Engineer: The target is large ribosomal subunit protein uL23 from Acidithiobacillus ferrooxidans: MNAERKYLVLLAPVISEKSTMVQQQANQFVFKVARDATKREIRSAVEKLFEVQVLSVQTCNYLGKEKRVGRHVGRRSSWKKAYVRLAEGSSIDYGVA

The starting minibinder is: SEEEEARRALVAFLERELRAFLGMLRGMRRVHARLVAEGSPAARVTAARLRRDDREVRHDRRVIRDLKQ

This is the structural model for those sequences.
């Protein structure tokens, strides 16, 4: 793993009604990540940035969401979604009011 | 009105997103400060990331402000 890459793979948190429910029920947080990010890279990034212990990482690719627009196929913003479950006693507080 | 309520809901959603992003940005700042203190060359990467993140925050705040007018 390129040591600098862990500072680049985590793009933004994902906030939705579904992600909020999952946070409450499973201590699970959702992030946009670089398309080529590995689970190991994502774990390292989250643990480093938020000073938490990660139990598991699952990713969801855009395999079924590609759209054809005329002659343009496959040219899209490259990101995927990561579901990150934290150890008990660890949490991420975004300062949600 | 229905339009006003939808606009208010959009603003609230965008403010939640920005707040979460700012939380992540705080983590990145802590990491950057540690890398600088250690003399790590990776501090150049985190510095560039922070400049991009700061620009994104300014853009998001502008969008929210414009929606409230």
């Amino acid at each position: 793993m390129n040591a600098e890459r862990k500072y680049l793979v985590l793009l933004a948190p994902v906030i939705s009604e579904k992600s909020t429910m999952v946070q409450q029920q499973a201590n699970q947080f959702v992030f946009k990540v670089a398309r080529d990010a590995t689970k190991r890279e994502i774990r390292s990034a989250v643990e480093k940035l938020f000073e938490v212990q990660v139990l598991s990482v699952q990713t969801c690719n855009y395999l079924g969401k590609e759209k054809r627009v005329g002659r343009h196929v496959g040219r899209r913003s490259s990101w995927k979604k990561a579901y990150v479950r934290l150890a008990e006693g660890s949490s991420i507080d975004y300062g949600v009011a | 009105s229905e339009e006003e309520e939808a606009r208010r809901a959009l603003v609230a959603f965008l403010e939640r997103e920005l707040r979460a992003f700012l939380g992540m940005l705080r983590g990145m700042r802590r990491v950057h400060a540690r890398l600088v203190a250690e003399g790590s060359p990776a501090a150049r990467v985190t510095a560039a990331r922070l400049r991009r993140d700061d620009r994104e925050v300014r853009h998001d705040r502008r969008v929210i402000r414009d929606l409230k007018q």

Analyst: The structures and binding effects here are all model predictions, so experiments might show something different.

Engineer: The first variant makes F13Q and M24F in the binder's first helix. F13 only grazes target I15, while M24 rests against target L10, L11, A12, P13 and F50. What happens?

Analyst: The pair is predicted to be neutral, so the starting design stays as the template. F24 keeps those contacts and adds target F31 and L49. Q13 hydrogen-bonds to the target's I15 backbone, and binder R49 to that of L11. However, binder R16 and E17 lose their target contacts, so gains and losses may cancel.

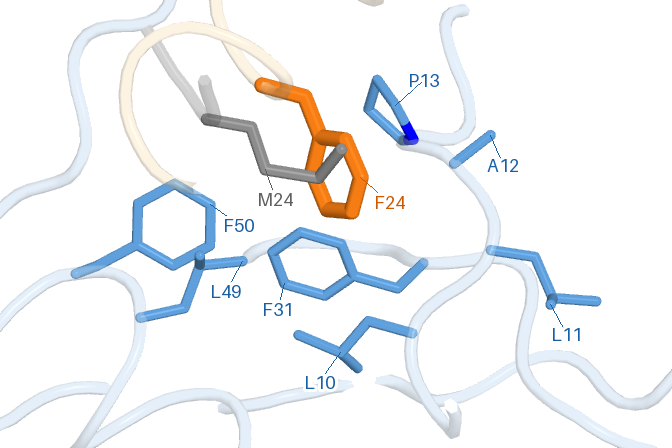
M24F with target L10 to P13, F31, L49 and F50, showing the old side chain in gray, the new one in orange and target residues in blue. Here and below, any dashes link polar atoms that lie close in one sampled model; only those that persist from model to model count as bonds in the text.

Engineer: Binder V31, in the same helix, sits against target Y7, K48 and L49. What about V31L?

Analyst: Predicted affinity falls, and the model cannot place the binder reliably. Leucine is also hydrophobic but reaches farther, which may fit poorly with this template's surrounding side chains.

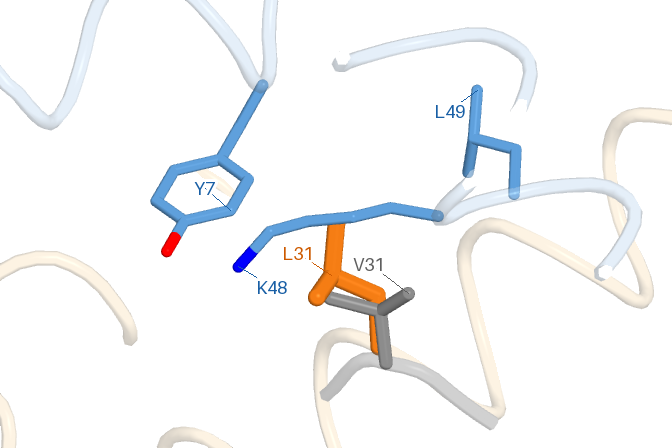
V31L with target Y7, K48 and L49.

Engineer: Binder A20 nestles among target P13, I15 and Y94. How does A20E fare?

Analyst: It is expected to hurt badly, and no dependable binding mode emerges. Glutamate probably pushes a larger, charged group into a snug, largely nonpolar site, where shedding its water is costly.

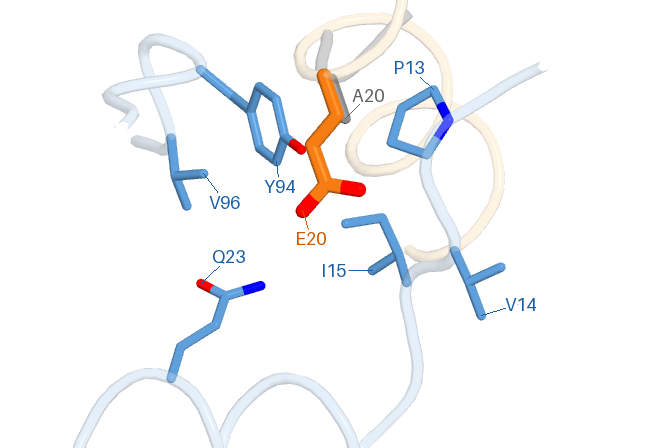
A20E, laid onto the earlier design's pose, with target P13, I15 and Y94 among the residues drawn.

Engineer: Next come M28Y and R34W. Binder M28 touches target Y7 and L49, and R34 lies near the like charge of target K48.

Analyst: Together they are predicted to be strongly deleterious, with the binder's placement uncertain. Any relief of charge repulsion seems outweighed, perhaps by the bulk of the rigid rings, though neither change can be blamed individually.

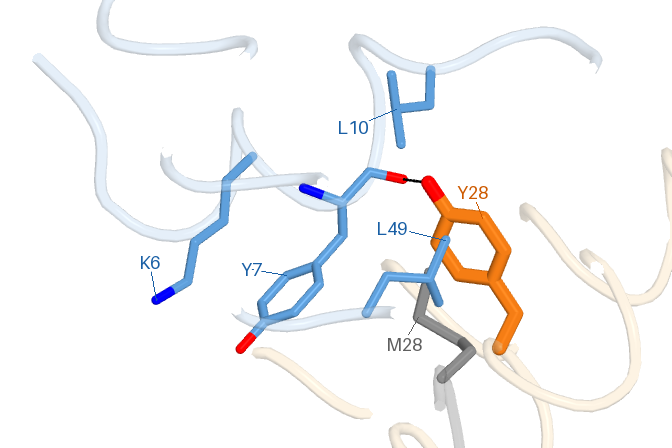
M28Y with target K6, Y7, L10 and L49.

Engineer: And M28R alone, at that same contact with target Y7 and L49?

Analyst: Predicted affinity drops sharply, without a trustworthy complex to inspect. This result and the tyrosine variant are both consistent with a site that prefers a flexible, nonpolar side chain to one with a polar tip.

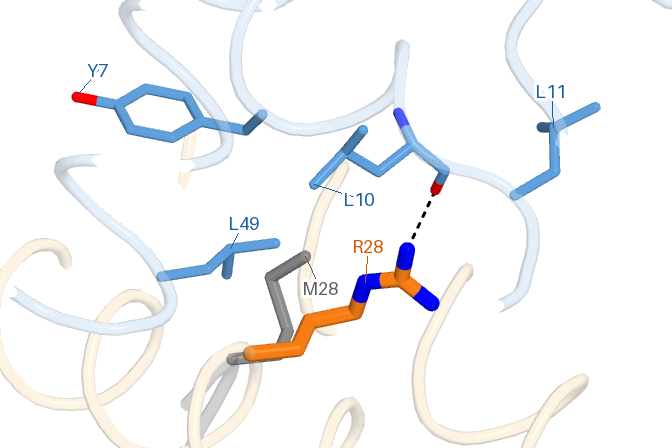
M28R with target Y7, L10, L11 and L49.

Engineer: Suppose R16L joins M24F and V31L. Binder R16 touches target I15 and hydrogen-bonds to T20, while M24 covers the target's L10 to P13 stretch and F50, and V31 meets Y7, K48 and L49.

Analyst: The combination is predicted to be harmful, and the docking is uncertain. V31L alone is similarly unfavorable on this template, so it could account for the loss. That says little about R16L itself.

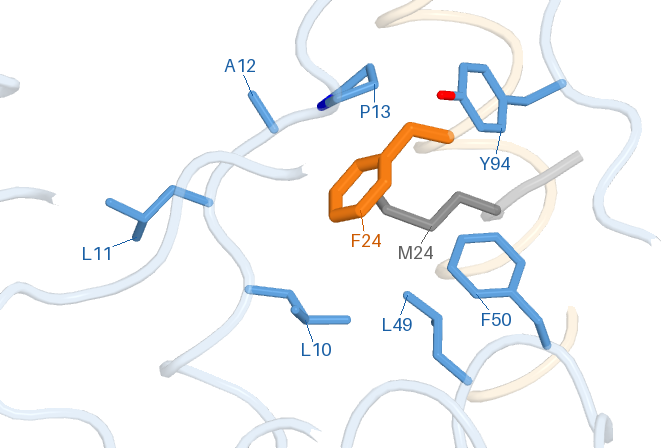
M24F with target L10 to P13, L49, F50 and Y94.

Engineer: Another variant combines R16E, A20F and M24Y. In the template, these binder positions meet target I15 and T20, the site around P13 and Y94, and the patch around L10 and F50, respectively.

Analyst: That is expected to hurt severely, and the model settles on no reliable arrangement. Crowding at binder position 20 would fit the glutamate result, but the charge reversal at 16 or the added hydroxyl at 24 could also contribute.

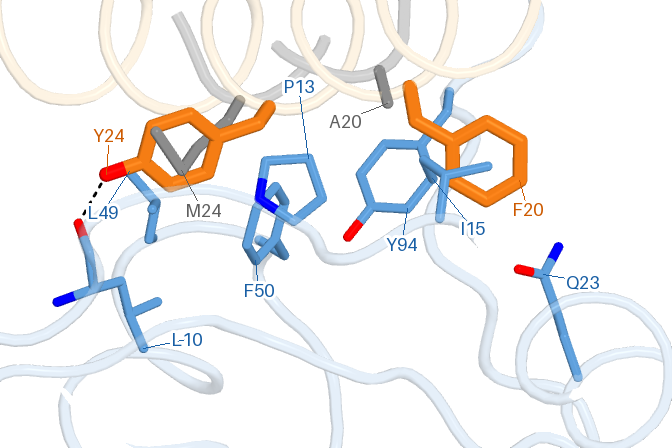
M24Y and A20F with target L10, P13, I15, Q23, L49, F50 and Y94.

Engineer: What about F13Y, R30T and R49E? Binder F13 brushes target I15. R30 hydrogen-bonds to the target's L49 backbone and forms a salt bridge with E51. Binder R49, in the second helix, hydrogen-bonds to the backbone of target Y7 and L10.

Analyst: Predicted affinity falls steeply, leaving the binding mode unresolved. Losing the arginines is a plausible cause. Threonine is short and uncharged, and glutamate cannot donate hydrogen bonds to backbone carbonyls as arginine does.

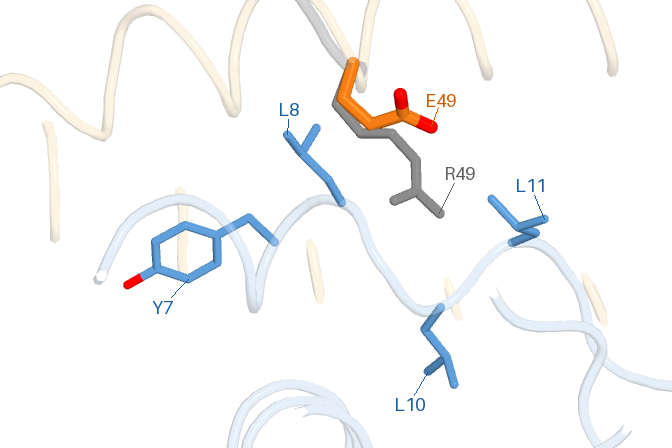
R49E, laid onto the earlier design's pose, with target Y7, L8, L10 and L11.

Engineer: Binder F21 leans on target A12. Does F21H make a difference?

Analyst: It is predicted to be very harmful, with no convincing placement of the binder. Histidine keeps a ring but is smaller and more polar, so it may cover this nonpolar spot less well.

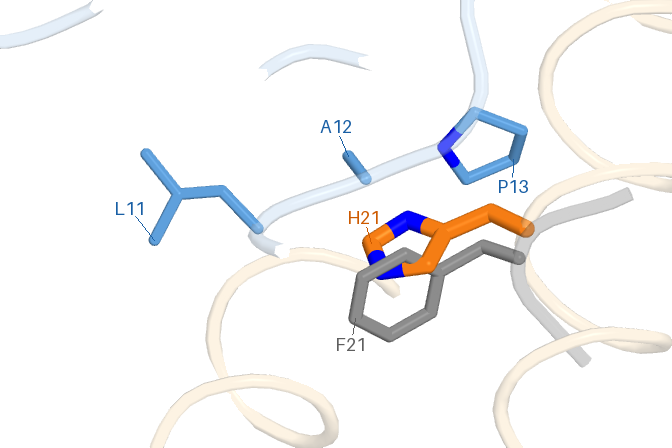
F21H with target L11, A12 and P13.

Engineer: Now take R30H, A42G and R49A. Binder R30 engages target L49 and E51, and binder R49 bonds to the backbone of target Y7 and L10. A42, in the second helix, only skims target E4 and Y7.

Analyst: A large fall in affinity is predicted, and the complex is poorly defined. Both arginines are gone again, which suggests that their long polar reach matters. Glycine may also loosen the helix, and these effects cannot be separated.

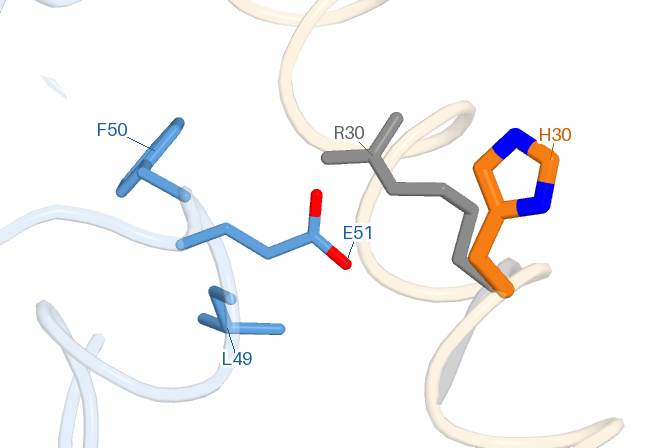
R30H, laid onto the earlier design's pose, with target L49, F50 and E51.

Engineer: Binder E56, in the second helix, has no lasting contact with the target. What does E56Q do?

Analyst: It is predicted to be beneficial, and this variant becomes the template. Q56 makes no stable target contact either. The change removes a negative charge, but the contacts do not explain the gain.

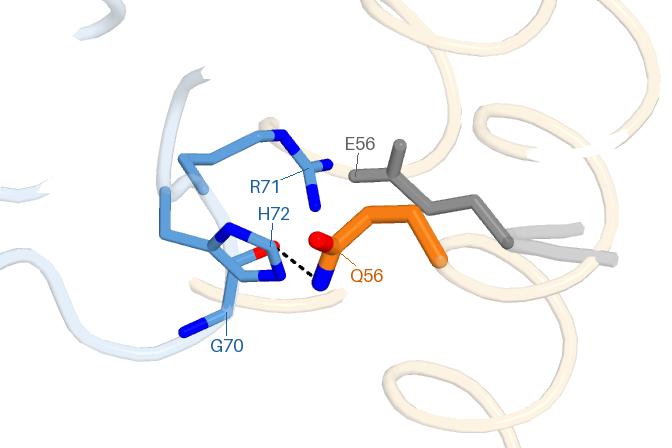
E56Q with target G70, R71 and H72.

Engineer: From there, consider R30A and Q56I. Binder R30 bonds to the target's L49 backbone and both touches and pairs with E51, while Q56 has no regular target partner.

Analyst: Predicted affinity falls a long way. Neither new residue holds a contact with the target, although binder M24 gains target L49. Losing R30's hydrogen bond and salt bridge is the likelier cause, but position 56 has already mattered without a contact, so Q56I may share the blame.

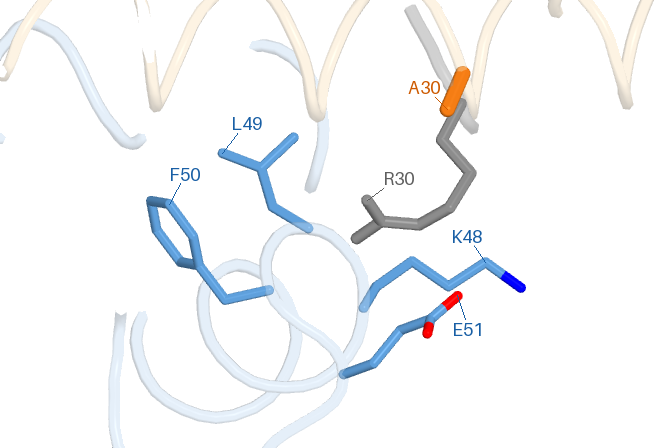
R30A with target K48, L49, F50 and E51.

Engineer: How about R16L with G27S? Binder R16 still meets target I15 and T20, and G27, in the first helix, scarcely reaches target L49.

Analyst: The pair is expected to help, and both changes enter the template. L16 gives up the T20 hydrogen bond but lies against target I15 and V96, and S27 meets target L49 and F50. Binder M24 trades target L11 for L49, and V31 loses target K48. Better coverage of nonpolar surface may explain the gain, as may a steadier helix without glycine.

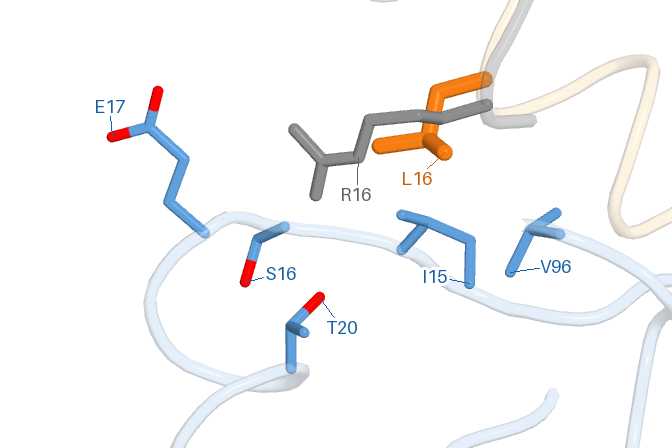
R16L with target I15, S16, E17, T20 and V96.

Engineer: Next are S27K and A42L. Binder S27 sits on target L49 and F50, and A42 lightly touches target E4 and Y7.

Analyst: These are predicted to be harmless but no improvement, so the template stays. K27 keeps serine's partners, probably through its hydrocarbon stem. L42 settles against target A3, E4 and Y7, while binder L16 loses target V96. Both sites seem to have room, though added contact need not improve predicted binding.

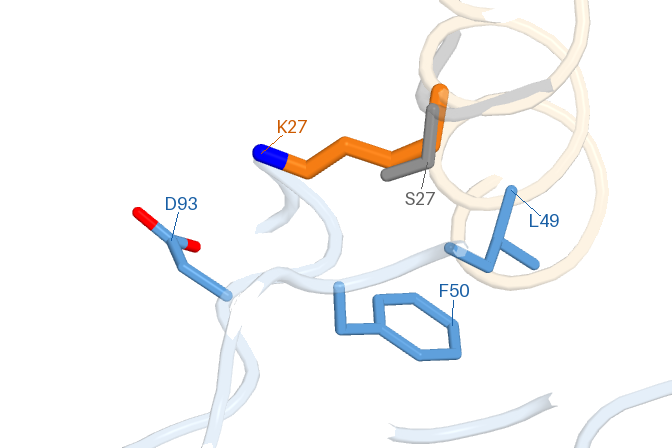
S27K with target L49, F50 and D93.

Engineer: In this template, binder R34 forms a salt bridge with target E51. What follows from R34Y?

Analyst: The change is predicted to be highly deleterious. Y34 finds no steady partner on the target, so losing the charge pair is the likely reason. With the earlier tryptophan variant, this suggests that an aromatic ring is a poor substitute here.

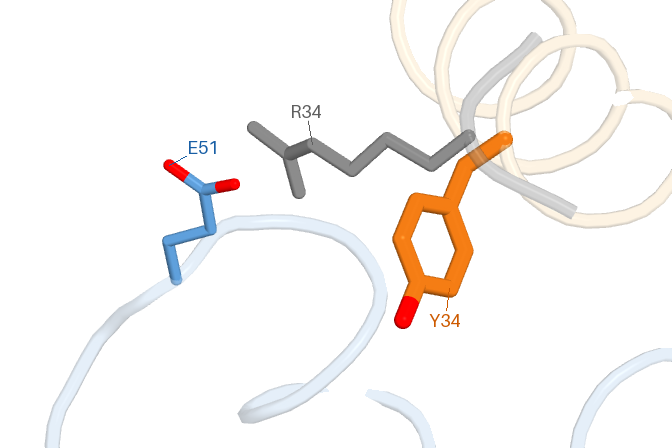
R34Y with target E51.

Engineer: What about R19W, S27W and V31L, all in the first helix? Binder R19 touches target V96, S27 meets target L49 and F50, and V31 meets target Y7 and L49.

Analyst: Predicted affinity rises, and all three are carried forward. W19 lies against target Y94 and G95. W27 spans target L49, F50 and E51 and hydrogen-bonds to the D93 backbone. L31 touches target Y7, K48 and L49, while binder L16 loses target V96. The broad tryptophan rings plausibly bury more surface, but no change is isolated. V31L, unfavorable earlier, may fit better among these neighbors or simply be outweighed by them.

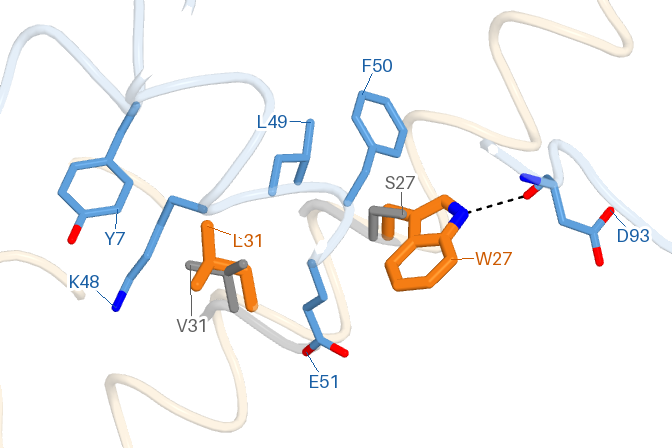
S27W and V31L with target Y7, K48, L49, F50, E51 and D93.

Engineer: Which design is best overall?

Analyst: That last variant, carrying R16L, R19W, G27W, V31L and E56Q relative to the start. It is predicted to bind far better than the starting design, and its interface is modelled with confidence: SEEEEARRALVAFLELELWAFLGMLRWMRRLHARLVAEGSPAARVTAARLRRDDRQVRHDRRVIRDLKQ

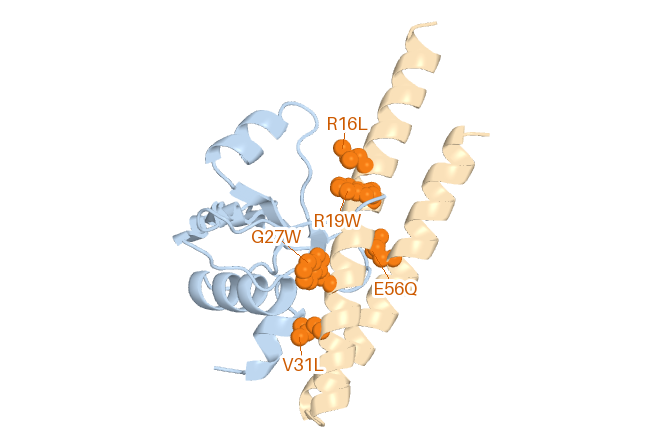
The whole final complex, with the target in pale blue, the binder in pale orange and side chains that differ from the start as orange spheres.

Engineer: So what does this target want from a binder?

Analyst: The predictions favor a largely nonpolar helical face over target Y7, L10 to P13, I15, L49, F50 and Y94. On the binder, that means small alanine at 20, phenylalanine at 21, and hydrophobic side chains such as methionine at 24 and 28. Leucine at 16 and tryptophans at 19 and 27 extend that face, though each is supported only in combination. Leucine at 31 appears to depend on context.

Polar anchors appear to matter too. Binder R34 pairs with target E51, binder R49 bonds to the backbone of target Y7 and L10, and R26 bonds to that of target D93 and Y94. Every variant replacing binder R30 fares poorly, although it never changes alone and is not among the final contacts. Glutamine is preferred to glutamate at 56, for reasons the contacts leave open.

The predictions argue against charge at binder positions 20 and 28, a more polar ring at 21, and aromatic replacements for the arginine at 34.